# A nanobody against ribosomal RNA large subunit methyltransferase E

A helical glutamate stood out at this site on bacterial ribosomal RNA large subunit methyltransferase E, engaged by both an arginine and a glutamine from the nanobody's CDR2. More acidic residues lay around it, and CDR3 reached across the adjoining target loops. All structures and binding effects described here came from computational prediction, not from experiments.

Target sequence: MHQDNWSLKAKKMGYRSRAVFKLEEILLKLHKNQINKVLDLGSAPGGWSQFIINKYPHSKIIAVDILHMEPIDGVQFIKKNIEDIDSIQLINSQKGKFDLVISDIAPNLTGISAVDNENIYELNKITINLANIYLSEVNSAVVIKTFQNNNFKSLKKEMELFFKIVQTYKPAASKNKSAETYLYGAR

Starting nanobody: ELQLVESGGGLVQAGGSLTVSCAASGFTFSSYSMGWSRQAPGKERELVAAISRQGTPGYADTVKGRFTISRDNAKNTLYLQMNSLKPEDTAMYYCAATEFRYASFNRDEFAYWGQGTQVTVSG

Predicted starting complex, target first:
Amino acid sequence: MHQDNWSLKAKKMGYRSRAVFKLEEILLKLHKNQINKVLDLGSAPGGWSQFIINKYPHSKIIAVDILHMEPIDGVQFIKKNIEDIDSIQLINSQKGKFDLVISDIAPNLTGISAVDNENIYELNKITINLANIYLSEVNSAVVIKTFQNNNFKSLKKEMELFFKIVQTYKPAASKNKSAETYLYGAR
Amino acid sequence: ELQLVESGGGLVQAGGSLTVSCAASGFTFSSYSMGWSRQAPGKERELVAAISRQGTPGYADTVKGRFTISRDNAKNTLYLQMNSLKPEDTAMYYCAATEFRYASFNRDEFAYWGQGTQVTVSG
């Protein structure tokens, strides 16, 4: 029944967590007035899925995470590693059917930049590839968390293989000194 | 259950070499980032090396050029080759692991730790 203290605080404050505001800013930049079908990769504890279902109550959201996530009305959660998502019949049957893929995912950081930068890049490539497979070919978008590092330009080029519009966005809600940034792509 | 068991520690003279290893079980070793931390008495724990699941190594400045981290995914074993050892390298050395996963919350860099193996460098 109980969510962790962060989830309880965000719920009590009604979407005032920085994570929710980051997504809100990005969606405004994308001019997405209608969102119907969403794949939330690395969804736990569920803040972005909560935001979307509340703002777009007719949307259908499938959320995937290796970690447990408390149930959210209107969100179908599957506990699974995103690398194994093709084994999930509910999702695999819906290739090309999503209009939004979101990922606020980052790897655990070791503190050793060579390792951390590779882990971030590997994760981002996995999420870009999943977005390409599951997003519809038109009127669809992806939003991923990444970091400004030595692989950033290469990552952006890989995203440009699949999306006509690729832009970098650092939300106002992000901490000033964070290397965190977002890439979003549209087609 | 995830287990990390270090071995190979001992007494070595300054300038010498030693390899410590970590046997891992209870998880898919190839899916984890691995690392070595050390702690001398009265000092804070220091991460000295890490290696990605793809095999990319990285080192703290204090050991760069002297230590080499490696992994053998077929044997579920992590290694730290320590060359040109100095008395200040004397510490308990801990194997560490963390799963490749996401954040909307911040995290311990390594979620699992072994019991450690002692390395003592005499001057």

Numbering runs sequentially along each chain and follows no antibody scheme. Each mutant was built on, and compared with, the best design so far, called the baseline.

## The acidic helix and its surroundings

F100D replaced a CDR3 phenylalanine that lay against target Pro107, Asn119, Glu122 and Leu123. Predicted affinity fell, and the mutant could not be placed reliably. The new carboxylate was probably repelled by the target's nearby Glu83 and Glu122.

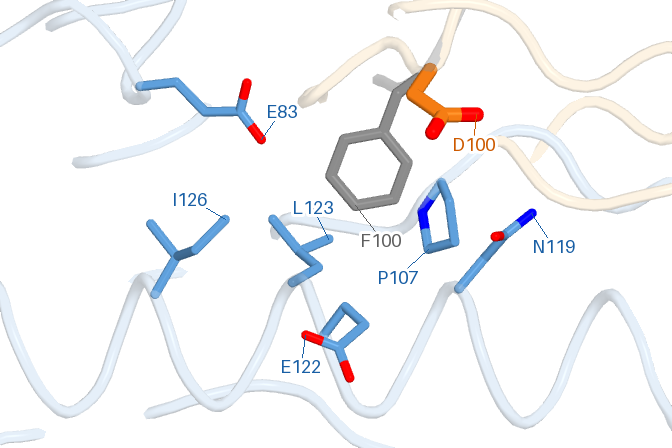
F100D, with the old side chain gray, the new one orange and target residues, including Pro107, Asn119, Glu122 and Leu123, blue. The close-ups each come from a single predicted structure, whose polar contacts are dashed; the text goes by what most predictions agree on, which may be fewer bonds.

In CDR2, R53F exchanged the arginine that formed salt bridges with target Glu83 and Glu122 for an aromatic ring. The mutant was inferior by the score, with no dependable binding geometry. A neutral ring presumably could not replace that charge pairing.

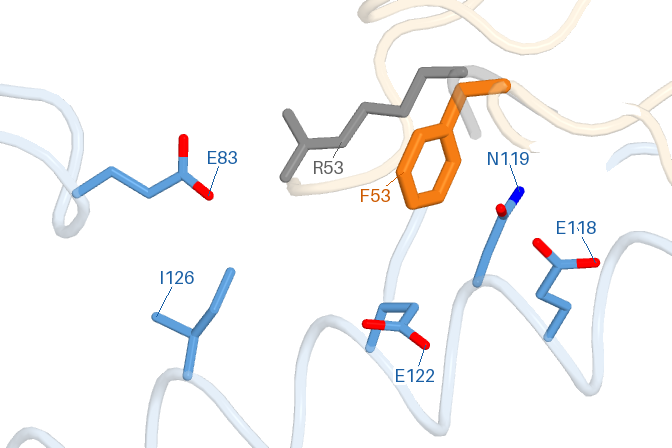
R53F beside target Glu83, Glu118 and Glu122.

T56S/F105L altered both a CDR2 threonine, which hydrogen-bonded to and rested on target Glu118, and a CDR3 phenylalanine that met target Leu67. The modelled interaction got weaker. The pose was uncertain, and neither mutation could be blamed alone.

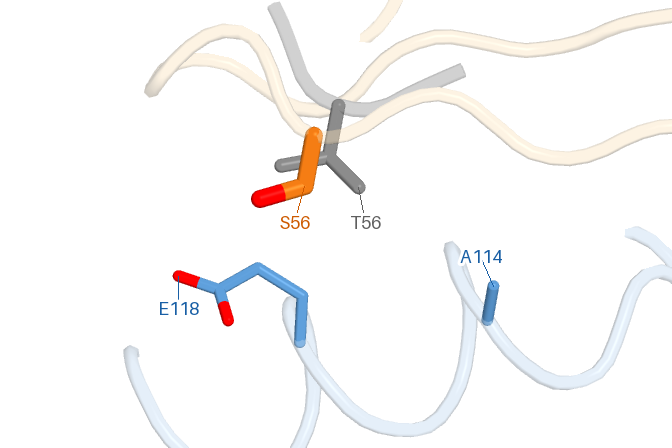
T56S with target Ala114 and Glu118.

G58L added a side chain where a CDR2 glycine only grazed target Ile112, Ala114 and Val115. It was predicted to weaken binding. No convincing complex emerged, but there may have been too little room for leucine.

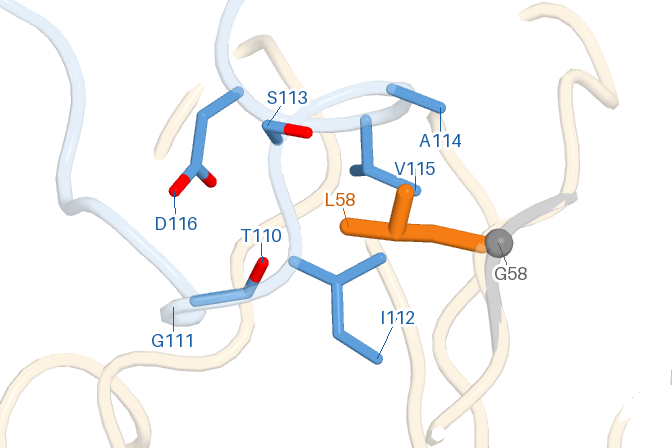
G58L laid onto the earlier design's pose, alongside target Thr110 through Asp116.

## CDR3 at the target loop around Leu109

R107Q neutralized a binder arginine that made only glancing contact with target Asn108 and Leu109. Predicted affinity dropped, and the placement became unreliable. Such faint contacts did not explain the loss, though positive charge may have helped near this acidic site.

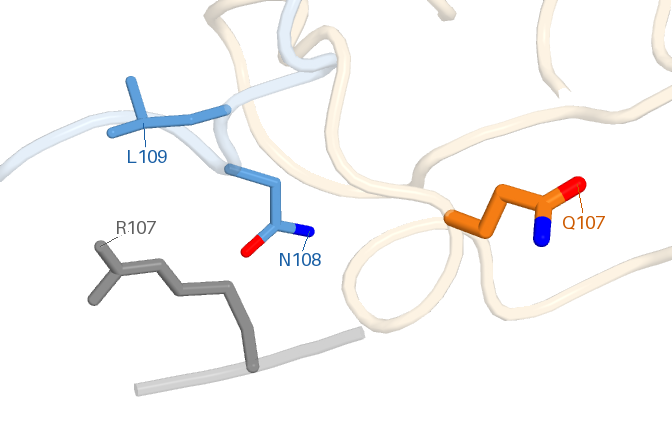
R107Q superimposed on the earlier design's pose, near target Asn108 and Leu109.

## Charged side chains at the helix and loop

R53K kept a positive charge at the binder position paired with target Glu83 and Glu122. This mutant was inferior to the baseline by the score and lacked a trustworthy pose. Taken with R53F, it suggested that the glutamates needed arginine's broad, hydrogen-bonding guanidinium group as well as its charge.

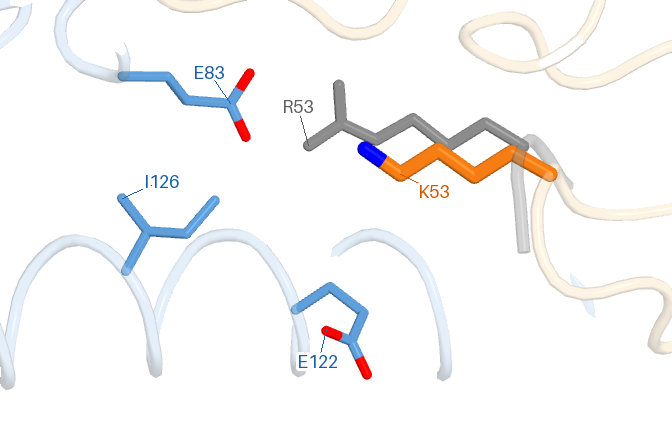
R53K with target Glu83, Glu122 and Ile126.

E109A trimmed a CDR3 glutamate that just brushed target Leu109. Predicted affinity rose, and the mutant became the baseline. The alanine settled against target Thr110, while binder Thr56 lost its packing on target Glu118. Either the new contact or the removal of negative charge could have supplied the gain.

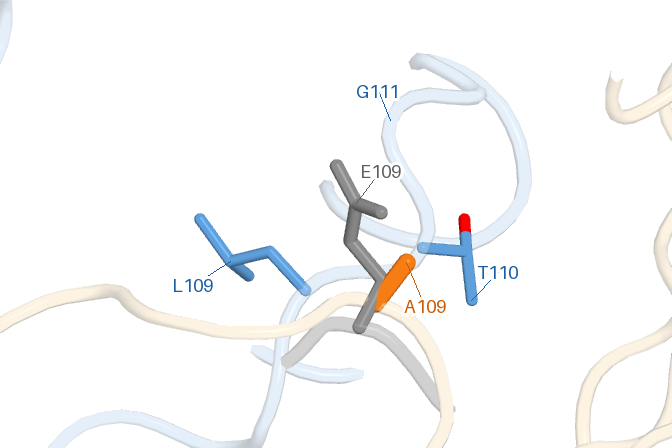
E109A next to target Leu109, Thr110 and Gly111.

## The surface around target Glu118 and Asp84

T56S, now alone, took a methyl group from the binder threonine that hydrogen-bonded to target Glu118. The modelled interaction weakened. Serine kept that bond, so the contacts offered no explanation; perhaps threonine's branch held the hydroxyl more steadily.

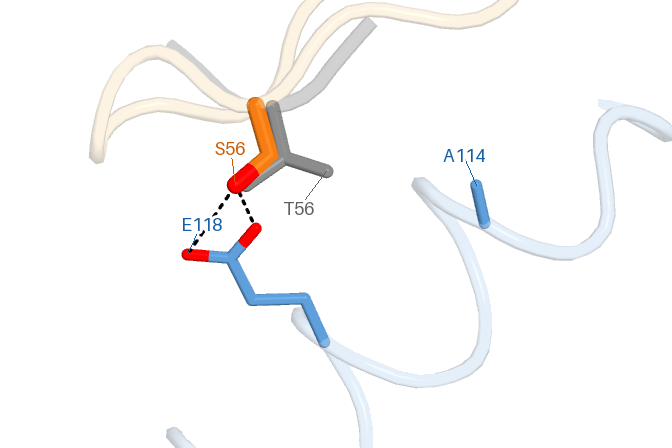
T56S near target Ala114 and Glu118.

S52H put an imidazole in place of another CDR2 hydroxyl bonded to target Glu118. Predicted affinity was essentially unchanged, and the mutation was not kept. Histidine lay against target Val115, Glu118 and Asn119 and hydrogen-bonded to Asn119 and Glu122. Losses elsewhere, including the bond from binder Ser33 to target Asn119, may have cancelled these gains.

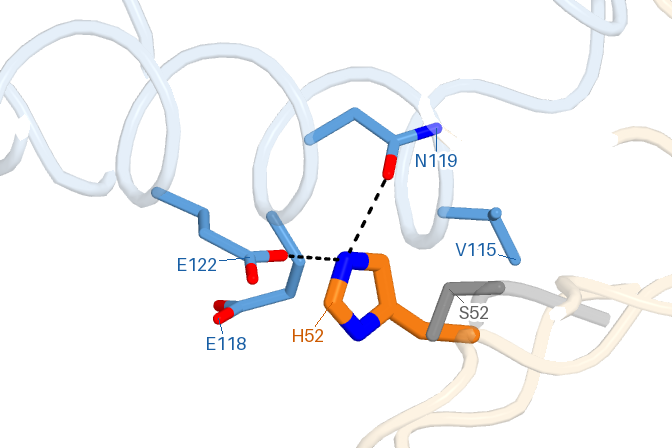
S52H among target Val115, Glu118, Asn119 and Glu122.

S31R/S52T changed a CDR1 serine with no stable partner, along with the same serine bonded to target Glu118. The pair was superior by the score and was carried forward. Binder Arg31 formed a salt bridge with target Asp84, while Thr52 kept the hydrogen bond and added packing against target Val115 and Glu118. Both looked useful, but their contributions were never separated.

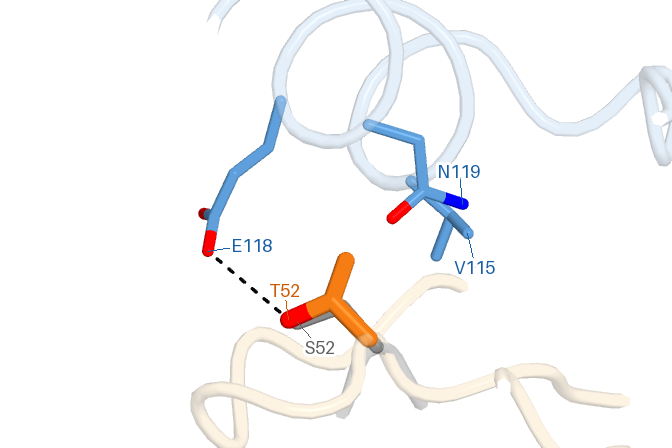
S52T with target Val115, Glu118 and Asn119.

E99R reversed the charge of a CDR3 glutamate that had no persistent target contact in this baseline. The mutation was predicted to weaken binding. Yet the arginine reached target Asn81 and made salt bridges with Glu83 and Asp84, while a backbone bond between binder Tyr102 and target Ala106 disappeared. The contacts gave no clear answer, although Arg99 might have competed with binder Arg31 and Arg53 for the same carboxylates.

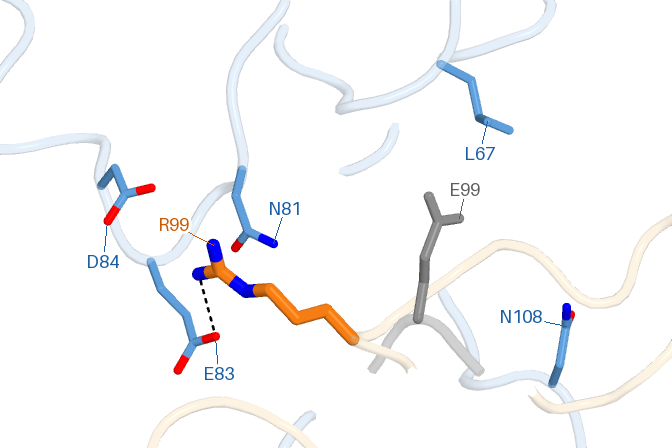
E99R with target Asn81, Glu83 and Asp84.

T52Y introduced a large aromatic group where the binder's threonine met target Val115 and hydrogen-bonded to Glu118. Predicted affinity fell sharply. Tyrosine stretched across target Glu118, Asn119 and Glu122 and bonded to the last, while binder Thr56 lost its hydrogen bond to Glu118. Since histidine had been tolerated, the longer tyrosine probably exceeded what CDR2 could accommodate.

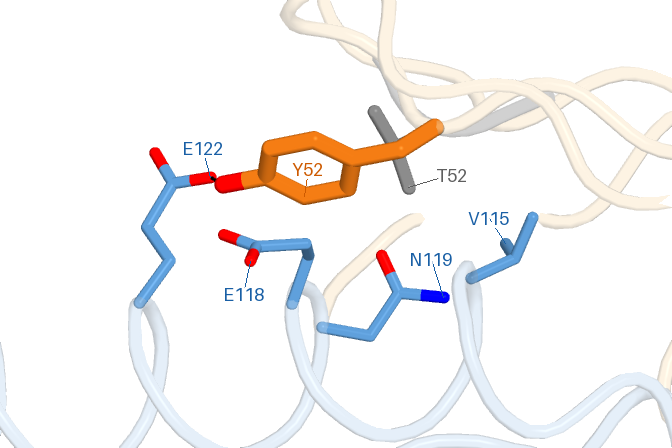
T52Y beside target Val115, Glu118, Asn119 and Glu122.

## The central stretch of CDR3

E99D shortened the binder glutamate that lacked a steady partner, preserving its charge. The modelled interaction stayed about as strong, so the baseline stood. Aspartate merely skimmed target Ile66 and Asn108. The backbone bond from binder Tyr102 to target Ala106 vanished here too, suggesting that its loss alone cost little.

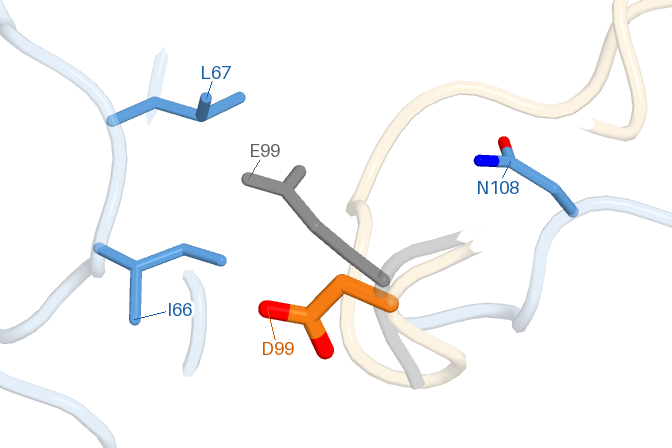
E99D near target Ile66, Leu67 and Asn108.

F100S/A103L removed the binder ring resting on target Asn119, Glu122, Leu123 and Ile126, and enlarged an alanine that scarcely reached target Ala44, Asp65 and Leu67. By the score, the double mutant was inferior. The leucine packed against target Leu67, but the serine kept only faint contact with Pro107 and Leu123. Lost contact with the helix was a plausible cause, though the leucine could also have been responsible.

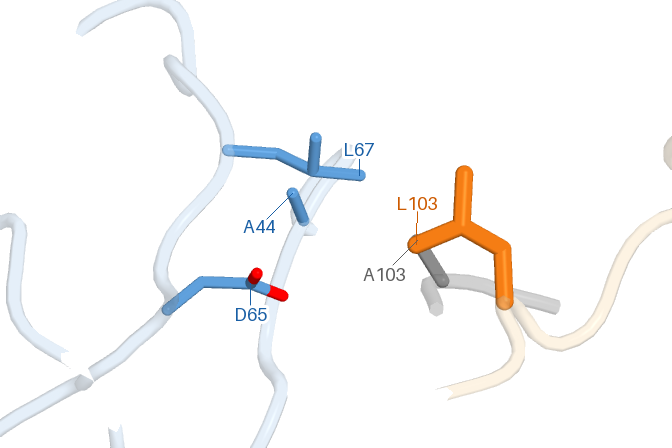
A103L with target Ala44, Asp65 and Leu67.

F100N swapped that same helix-facing ring for a neutral amide. Predicted affinity held roughly level, and phenylalanine stayed in the baseline. Asparagine both hydrogen-bonded to and sat against target Asn119, apparently compensating for the ring without the charge that aspartate had brought.

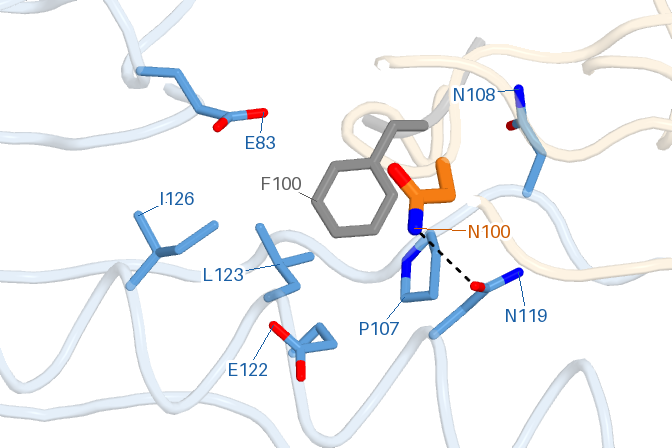
F100N among target Pro107, Asn119, Glu122, Leu123 and Ile126.

## Near target Ile112 and Pro45

G58F placed a phenyl ring at the CDR2 glycine that lightly touched target Ile112 and Val115. The modelled interaction got much weaker, and no reliable pose was found. As with leucine, crowding was the likely cause, although the backbone may also have needed glycine's flexibility.

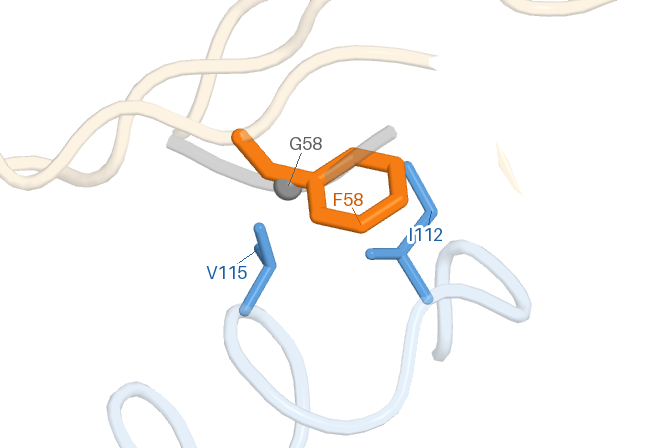
G58F next to target Ile112 and Val115.

F105D turned a CDR3 phenylalanine, by then resting on target Pro45, into aspartate. It was predicted to strengthen binding and entered the baseline. The aspartate made no lasting target contact, and binder Tyr102 again lost its backbone bond to target Ala106, so the contacts did not account for the gain. A small polar residue may have suited the loop's conformation or exposure to solvent.

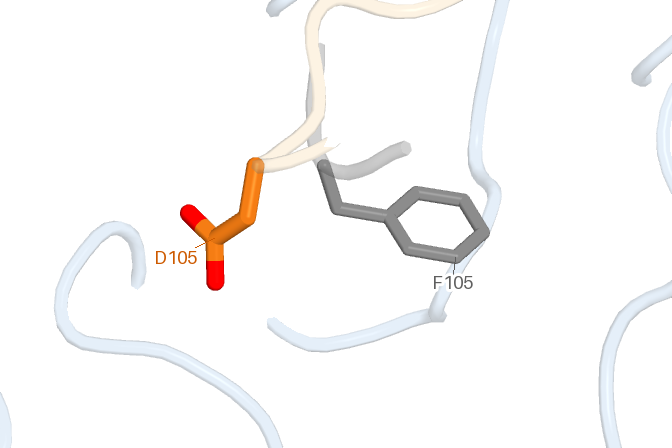
F105D, with the old binder laid onto the new pose and no target residue close enough to draw.

## The interface as a whole

The best design overall carried S31R/S52T/F105D/E109A. It was far superior to the starting nanobody by the score, and its interface was predicted with moderate confidence.

Final nanobody: ELQLVESGGGLVQAGGSLTVSCAASGFTFSRYSMGWSRQAPGKERELVAAITRQGTPGYADTVKGRFTISRDNAKNTLYLQMNSLKPEDTAMYYCAATEFRYASDNRDAFAYWGQGTQVTVSG

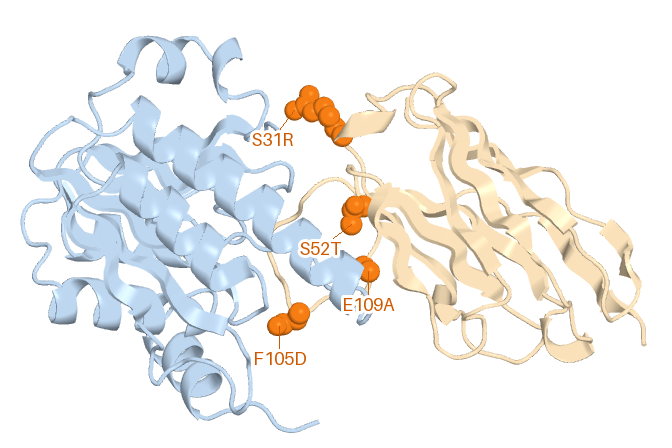
The final complex, with the target pale blue, the binder pale orange and the side chains changed by S31R/S52T/F105D/E109A as orange spheres.

The predictions favored a binder that met the target's acids with well-placed arginines and hydrogen-bond donors. Binder Arg53 paired with target Glu83 and Glu122, and binder Gln54 and Ser33 bonded to target Glu122 and Asn119, respectively. Compact threonines at binder positions 52 and 56 engaged target Glu118, and binder Arg31 reached target Asp84, though Arg31 and Thr52 were only introduced together.

In CDR3, the predictions favored a neutral residue able to engage the helix at position 100, either phenylalanine or asparagine, with aspartate over phenylalanine at 105 and alanine over glutamate at 109. Binder Tyr102 and Ala103 lay against the target loop at Asp104 and Ala106, while binder Leu47 and Phe110 covered target Thr110.

The changes to avoid, by the same predictions, were bulk at binder position 58, tyrosine at 52, negative charge at 100, serine at 56, lysine or phenylalanine at 53, and glutamine at 107. Arginine at 99 was also disfavored, showing that extra salt bridges did not guarantee higher predicted affinity even on this acidic surface.